# Reshaping a minibinder for pyrroloquinoline quinone synthesis protein D

The starting design is an 82-residue minibinder that lays one strand alongside a strand of its target, pyrroloquinoline quinone synthesis protein D from Rhodobacterales.

Target sequence: MSRLELSPESVPQLARHARLRFDQSRQHWVLLVPERVMTPDEICVEILQACDGQETVAGLTALFERKYVAEPGVIAREVLALLQDLADRGYLIDREAA

Starting design: MKEYSEKDPRVKSLVEFVKRYYREEKGEKVKEILKILDFGEGRYEITLIVQDEDDPDSPPRVRTFNVEPLSRKDLLKKLKKQ

A model of the two together, with the target as the first chain:
């Protein structure tokens, strides 16, 4: 099966078996996947919370560019890199790739 | 790589989380933690034995549970709120 390759036009959403949860006992967010938990840092949580299947990667990038200041291209590159890593692991889908 | 026993206070919250994960997400009781490997940087591998919580006669099973960071530390350092 070919790799799902994300682009600024992709519309990302967490896969059905990947769930973002706040862990009350440890007081931080976790990404629950089969037989594994990932511990996202604060910015990864914000990006994943915005992946609702309604917004393109470019749109997500624009949202974060309105909240944060960074050198040109940094937010776009890092958002895409995070989402591509999750897609490579099967934890993220592109709603427009149907 | 370091190995911890489940009684080591450095892994107490991790052990509690793993037990809760299996109970709440899988309906399984953790019967024994066989080993906890710490690979550094928030990465762990826990080998454990579970049994169905609602069937005490079910055979126990070995599970491998992984903890892995998801970090964009370089991005965090470069961002400033507007």
């Amino acid at each position: 099966m070919s790799r799902l390759e994300l682009s600024p036009e992709s519309v990302p959403q967490l896969a059905r078996h990947a769930r973002l949860r706040f862990d009350q006992s440890r007081q931080h967010w976790v990404l629950l996947v089969p037989e594994r938990v990932m511990t996202p840092d604060e910015i990864c949580v914000e990006i994943l919370q915005a992946c609702d299947g309604q917004e393109t990667v470019a749109g997500l990038t624009a949202l974060f560019e309105r909240k944060y200041v960074a050198e040109p291209g940094v937010i776009a590159r890092e958002v895409l890199a995070l989402l591509q890593d999750l897609a490579d692991r099967g934890y993220l889908i592109d709603r427009e790739a149907a | 790589m370091k190995e911890y026993s489940e009684k080591d206070p450095r892994v107490k919250s991790l052990v509690e989380f793993v037990k809760r994960y299996y109970r709440e997400e899988k309906g399984e009781k953790v019967k024994e933690i066989l080993k906890i490997l710490d690979f550094g940087e928030g990465r762990y591998e826990i080998t454990l034995i579970v049994q169905d919580e609602d069937d005490p006669d079910s055979p126990p099973r070995v599970r491998t549970f992984n903890v892995e960071p998801l970090s964009r530390k370089d991005l965090l350092k470069k961002l400033k709120k507007q």

Binder residues 65 to 70 run along target residues Glu35 to Asp41, joined by backbone hydrogen bonds. On one side, the binder's first helix covers target Leu32 and Val37. On the other, its second helix and tail reach target Ile43 and Tyr68.

All structures and outcomes here are computed predictions, with no measurements behind them. Each candidate makes replacements in the best binder so far, called the reference.

## 1. Asn66Val/Glu68Asn

Problem: True or false: relative to the starting design, Asn66Val/Glu68Asn would favor binding.

Solution: False; predicted binding is about the same, so neither replacement is kept. Val66 still rests against target Arg36 but loses a backbone hydrogen bond to target Glu35. Neutral Asn68 trades salt bridges with target Arg36 and Arg89 for a hydrogen bond to Arg36, while staying paired with the target strand.

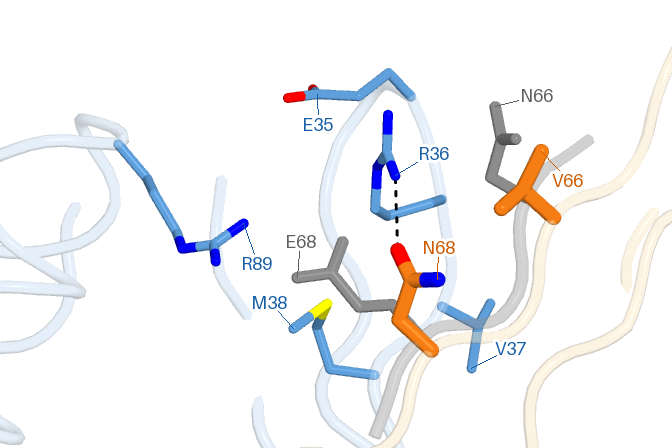
Asn66Val/Glu68Asn, with old side chains in gray, new ones in orange, and target Glu35, Arg36, Val37, Met38 and Arg89 in blue. Only one of the repeated predictions is pictured each time, with dashes for its possible hydrogen bonds; a bond that most other predictions lack is treated as absent in the text.

## 2. Arg20Tyr/Lys81Asp

Problem: Does Arg20Tyr/Lys81Asp reduce the binder's affinity for the target?

Solution: Yes, predicted affinity decreases, and the reference stands. Binder Arg20 forms a salt bridge with target Asp23 and a hydrogen bond with target Ser25, while binder Lys81 lies against target Tyr68. Neither new residue holds a steady contact, and the tail loses hydrogen bonds. Either replacement could be responsible.

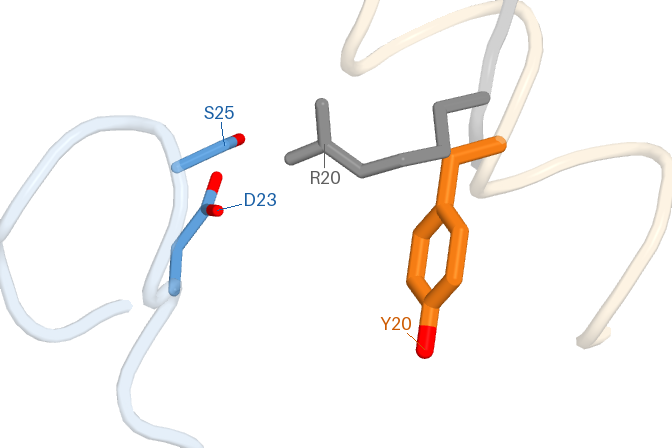
Arg20Tyr beside target Asp23 and Ser25.

## 3. Lys81Met

Problem: Pick the word for the Lys81Met candidate's binding: stronger or weaker?

Solution: Neither; it is predicted to be about equal, so Lys81 stays. Methionine preserves the tail's contact with target Tyr68 and adds target Lys67, suggesting that a long side chain serves here with or without a positive charge.

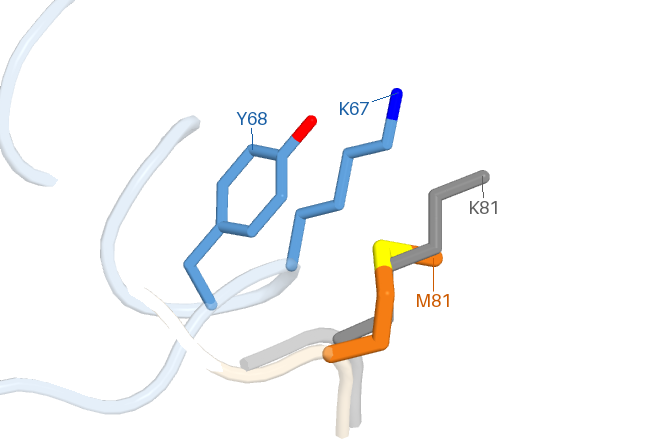
Lys81Met beside target Lys67 and Tyr68.

## 4. Lys80His

Problem: True or false: relative to the reference, Lys80His would favor binding.

Solution: False; modelled binding is essentially unaffected, and Lys80 remains. Both residues hydrogen-bond to target Val69 through the backbone, which probably explains why this tail position tolerates the change.

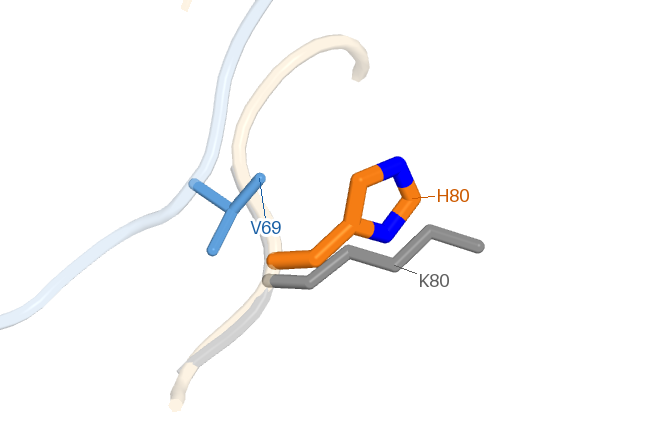
Lys80His beside target Val69.

## 5. Glu68Tyr/Leu75His

Problem: Does Glu68Tyr/Leu75His reduce affinity?

Solution: Yes, computed affinity falls, and both are discarded. Tyr68 leans on target Arg36 but cannot form glutamate's salt bridges with target Arg36 and Arg89. In the second helix, the more polar His75 keeps contact with target Glu78 but loses hydrophobic target Ile43. The two effects cannot be separated.

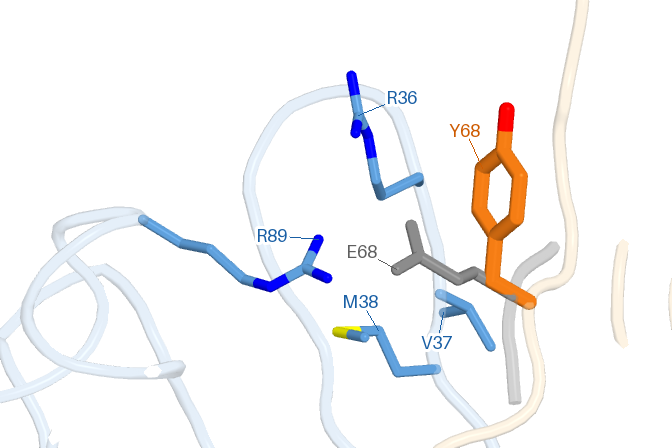
Glu68Tyr with target Arg36, Val37, Met38 and Arg89.

## 6. Glu68Asn/Lys81Leu

Problem: Is binding stronger or weaker with Glu68Asn/Lys81Leu?

Solution: Neither; the prediction is about equal, and the reference holds. Asn68 again exchanges the salt bridges for a hydrogen bond to target Arg36, while Leu81 keeps target Tyr68 and also reaches target Lys67. A negative charge at binder position 68 appears dispensable, at least in these combinations.

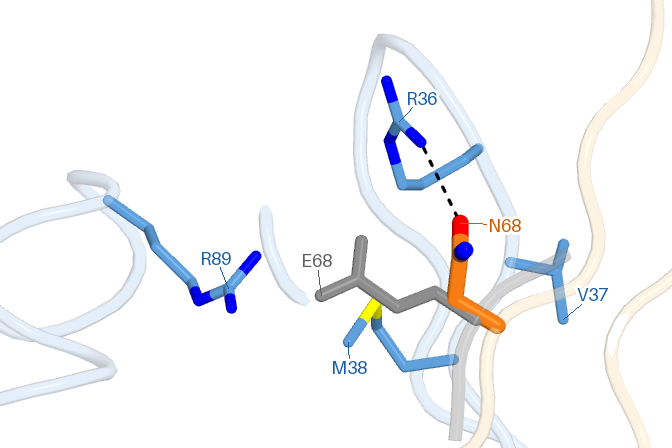
Glu68Asn with target Arg36, Val37, Met38 and Arg89.

## 7. Asn66Ile

Problem: True or false: Asn66Ile would favor binding to the target.

Solution: True; predicted binding improves, and this candidate becomes the reference. Like asparagine, Ile66 pairs with the backbone of target Glu35 and Val37 and lies against target Arg36. Elsewhere, binder Lys26 gains a salt bridge with target Glu35. Isoleucine may steady the strand or better cover arginine's hydrocarbon stem, but its unchanged contacts leave the reason open.

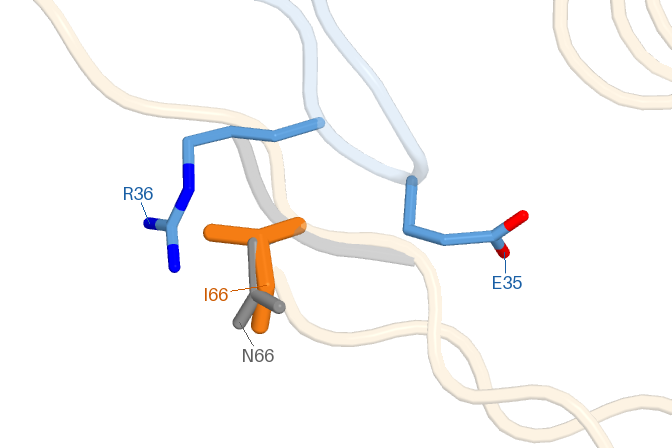
Asn66Ile beside target Glu35 and Arg36.

## 8. Tyr21Phe

Problem: Does Tyr21Phe lower the binder's affinity?

Solution: Yes, affinity is predicted to drop, so Tyr21 stays. In the reference, this first-helix tyrosine touches target Leu32 and hydrogen-bonds to the backbone of target Val33 and Glu35. Phenylalanine keeps the ring contact but lacks the hydroxyl for those bonds, the likely cause of the decline.

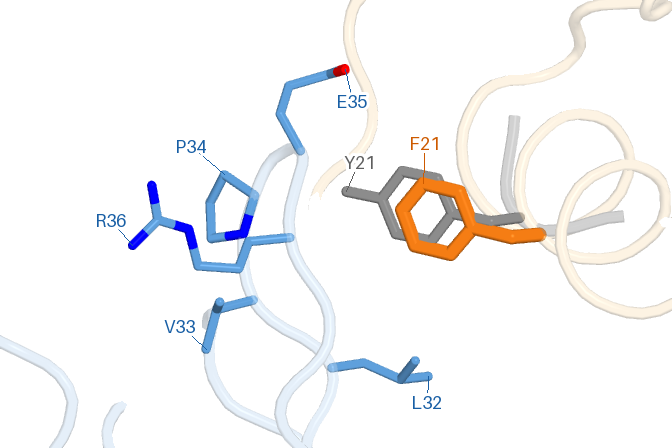
Tyr21Phe with target Leu32, Val33, Pro34, Glu35 and Arg36.

## 9. Ser71Asp

Problem: Which describes binding with Ser71Asp: stronger or weaker?

Solution: Neither; computed binding is about level, and Ser71 remains. This loop residue's hydrogen bond to target Asp41 gives way to simple contact. Even a second negative charge is tolerated there, suggesting that the bond contributes little.

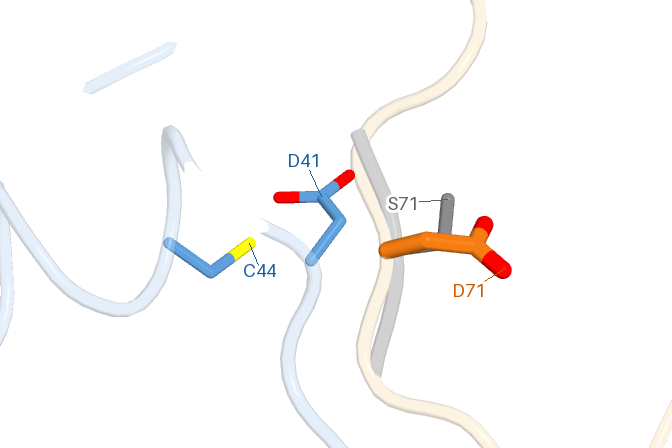
Ser71Asp near target Asp41 and Cys44.

## 10. Leu70Trp

Problem: True or false: relative to the reference, Leu70Trp would favor binding.

Solution: False; it is predicted to disfavor binding and is dropped. Binder Leu70 sits among hydrophobic target residues Pro40, Leu82 and Leu86. Tryptophan also reaches target Met38, Cys44 and Leu48 and hydrogen-bonds to target Asp85. However, binder Glu68 loses contact with target Met38, and binder Arg72 switches its salt bridge from target Glu78 to Asp85. The bulky ring may fit only by disturbing its neighbors.

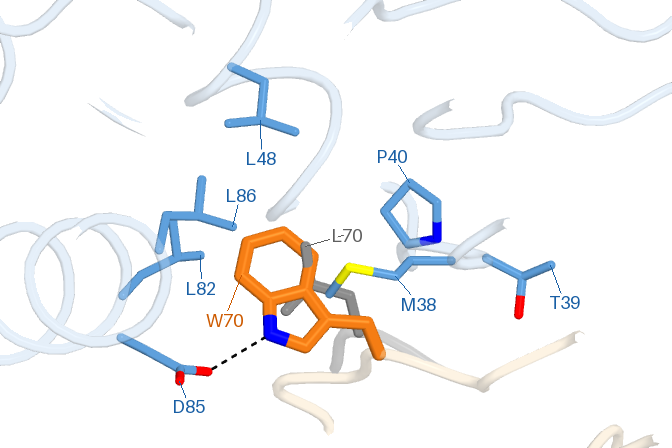
Leu70Trp among target Met38, Pro40, Leu48, Leu82, Asp85 and Leu86.

## 11. Leu70Val

Problem: Does Leu70Val reduce affinity for the target?

Solution: Yes, predicted affinity falls sharply, so Leu70 is retained. Valine keeps the backbone bonds to target Thr39 and Asp41 and touches target Met38 and Pro40, but no longer reaches target Leu82 and Leu86. Together with the tryptophan result, this suggests a pocket suited to leucine's size.

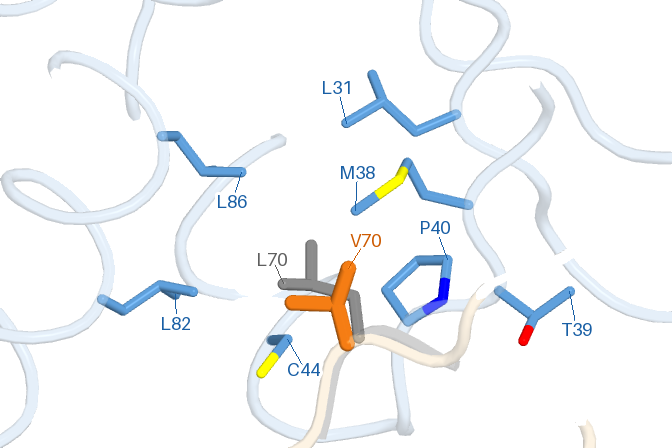
Leu70Val among target Met38, Thr39, Pro40, Leu82 and Leu86.

## 12. Leu76Ser

Problem: Pick the word for binding with Leu76Ser: stronger or weaker?

Solution: Stronger, by prediction, and Ser76 joins Ile66 in the reference. Leucine in the second helix rests on target Glu42 and Ile43, whereas serine only grazes Ile43. Binder Ser71 also loses its hydrogen bond to target Asp41. A small polar residue may suit this acidic neighborhood, but the contacts do not explain the gain.

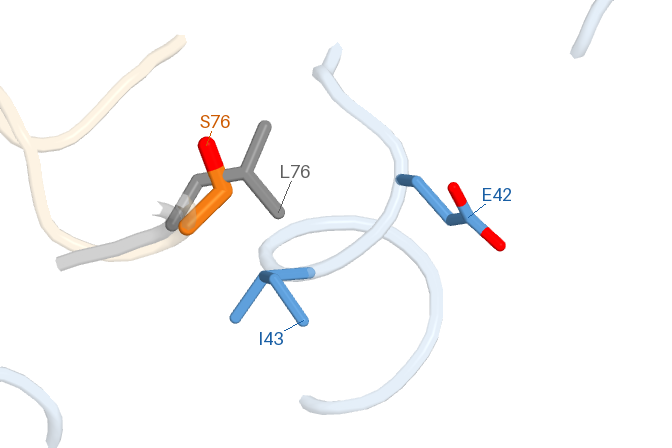
Leu76Ser beside target Glu42 and Ile43.

## 13. Phe65Tyr

Problem: True or false: Phe65Tyr would favor binding.

Solution: False; modelled binding is far weaker, and Phe65 stays. Both rings lie against target Glu35, Arg36 and Val37, though binder Tyr21 loses its hydrogen bond to the backbone of target Val33. The added hydroxyl may be poorly accommodated, but so small a contact change hardly explains so large a loss.

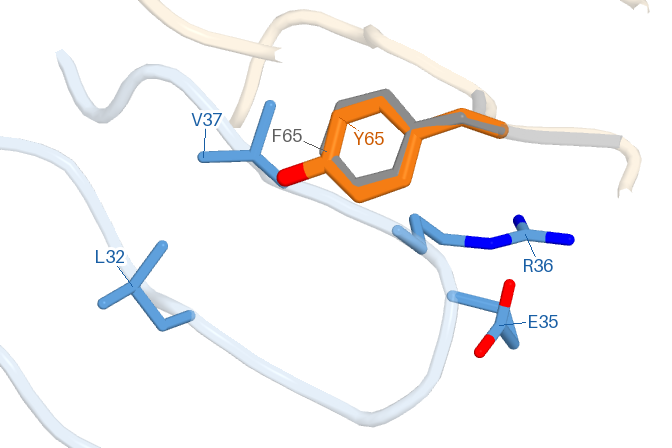
Phe65Tyr with target Leu32, Glu35, Arg36 and Val37.

## 14. Ser13Asp

Problem: Does Ser13Asp reduce the binder's affinity?

Solution: No, predicted affinity seems steady, and the reference is unchanged. Serine in the first helix hydrogen-bonds to target Arg26. Aspartate could in principle form a salt bridge, yet it only brushes that arginine, suggesting a peripheral contact.

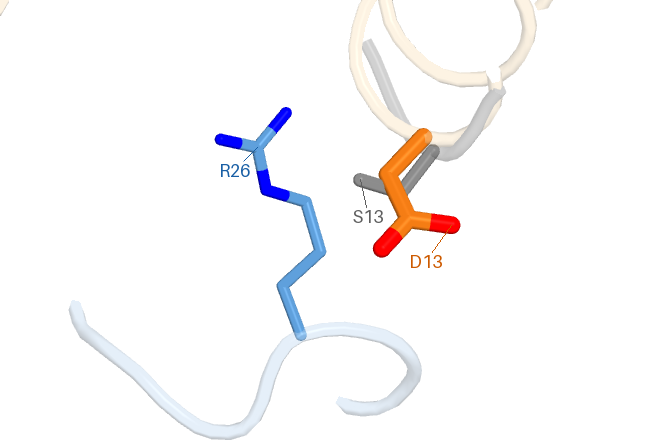
Ser13Asp near target Arg26.

## 15. Phe65Asp

Problem: Is the Phe65Asp candidate's binding stronger or weaker?

Solution: Much weaker in the prediction, so it is set aside. Aspartate gives up the ring's contacts with target Arg36 and Val37 and scarcely meets target Glu35, which shares its charge. Binder Tyr21 and Tyr22 also lose hydrogen bonds to the target, so the ring may support the neighboring helix contacts.

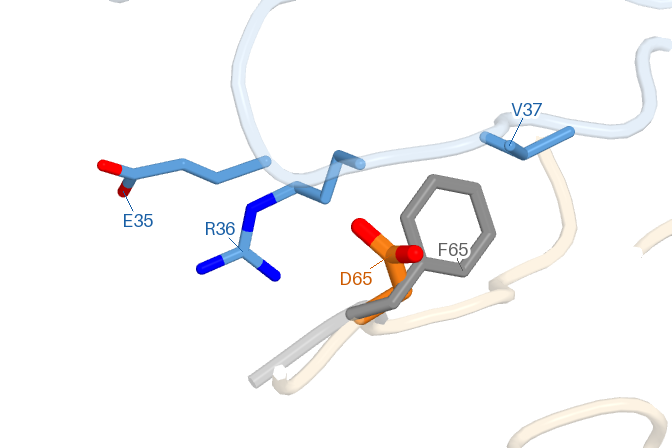
Phe65Asp with target Glu35, Arg36 and Val37.

## 16. Phe65Asn/Lys78Arg

Problem: True or false: relative to the reference, Phe65Asn/Lys78Arg would favor binding.

Solution: False; it is predicted to disfavor binding greatly, and neither replacement is kept. Asn65 retains only a glancing contact with target Val37. Arg78, like lysine, touches target Val74 and sits near the like charge of target Arg77. Losing phenylalanine is the likelier cause, given the other results at position 65, although Lys78Arg is not tested alone.

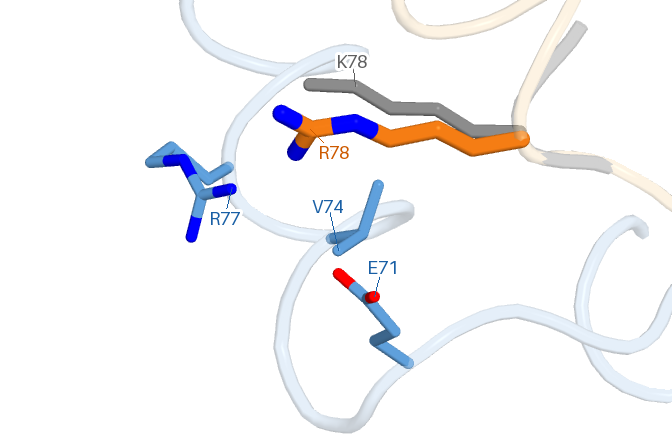
Lys78Arg near target Glu71, Val74 and Arg77.

## 17. Ile66Asn

Problem: Does Ile66Asn lower affinity for the target?

Solution: Yes, computed affinity drops steeply, and the reference stands. Restoring asparagine preserves the backbone bonds to target Glu35 and Val37 and the contact with target Arg36. The direction agrees with candidate 7, but the contacts again offer no clear explanation.

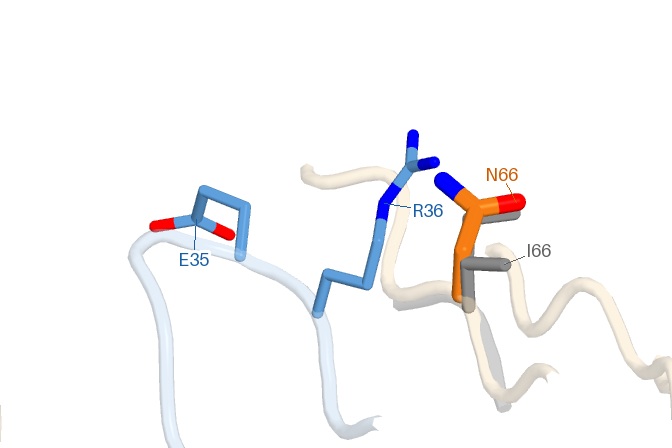
Ile66Asn beside target Glu35 and Arg36.

## 18. Ile66His/Val67Ala

Problem: Pick the word for binding with Ile66His/Val67Ala: stronger or weaker?

Solution: Stronger in the model, and both replacements are kept. His66 maintains the strand pairing and the contact with target Arg36, while the smaller Ala67 largely withdraws from target Val37. Binder Phe17 gains contact with target Leu32, and binder Tyr21 settles against target Glu35 while losing its bond to target Val33. The binder's Lys26 salt bridge also disappears. The first helix may be seated better, but neither replacement can be credited alone.

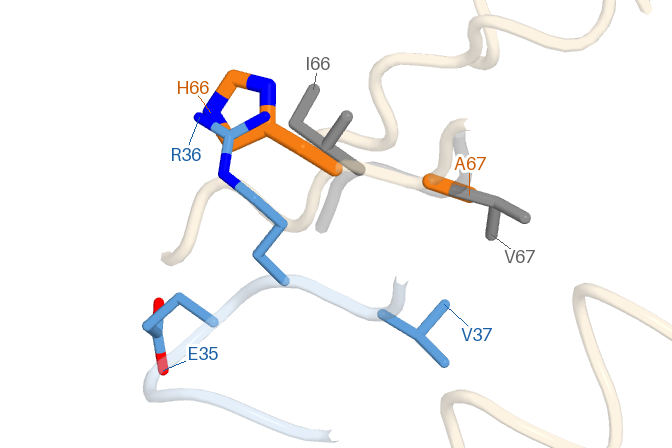
Ile66His/Val67Ala with target Glu35, Arg36 and Val37.

## What this target wants from a binder

The best design is candidate 18, which differs from the start by Asn66His/Val67Ala/Leu76Ser. Its predicted binding is far better than the starting design's, and its interface is modelled with confidence.

Final design: MKEYSEKDPRVKSLVEFVKRYYREEKGEKVKEILKILDFGEGRYEITLIVQDEDDPDSPPRVRTFHAEPLSRKDLSKKLKKQ

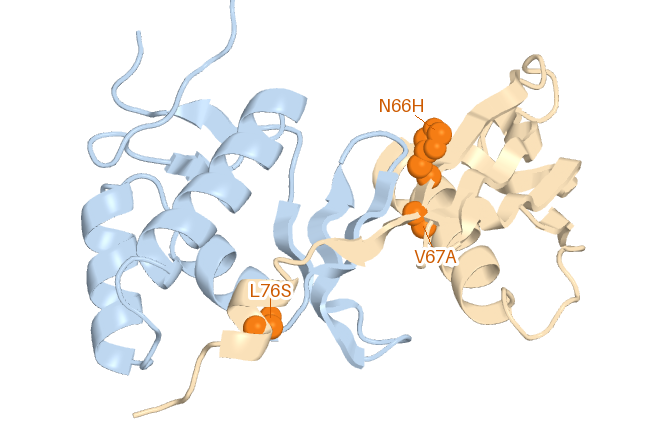
The final complex, with the target in pale blue, the binder in pale orange, and side chains that differ from the start as orange spheres.

The predictions favor a binder strand paired with target Glu35 to Asp41 and anchored at both ends: phenylalanine at binder position 65, and leucine at 70 reaching target Leu82 and Leu86. They also favor tyrosine at binder position 21, whose hydroxyl can bond to the target backbone.

At binder position 66, they prefer isoleucine to asparagine, and histidine combined with alanine at 67 more still. Small, polar serine is preferred to leucine at 76. Binder positions 13, 71 and 80 tolerate the replacements tried, and 81 accepts methionine.

The changes to avoid, according to the predictions, are polar groups at binder position 65, a shorter or much bulkier side chain at 70, and loss of the hydroxyl at 21. They also support keeping binder Arg20 and Leu75, though that evidence comes only from paired replacements.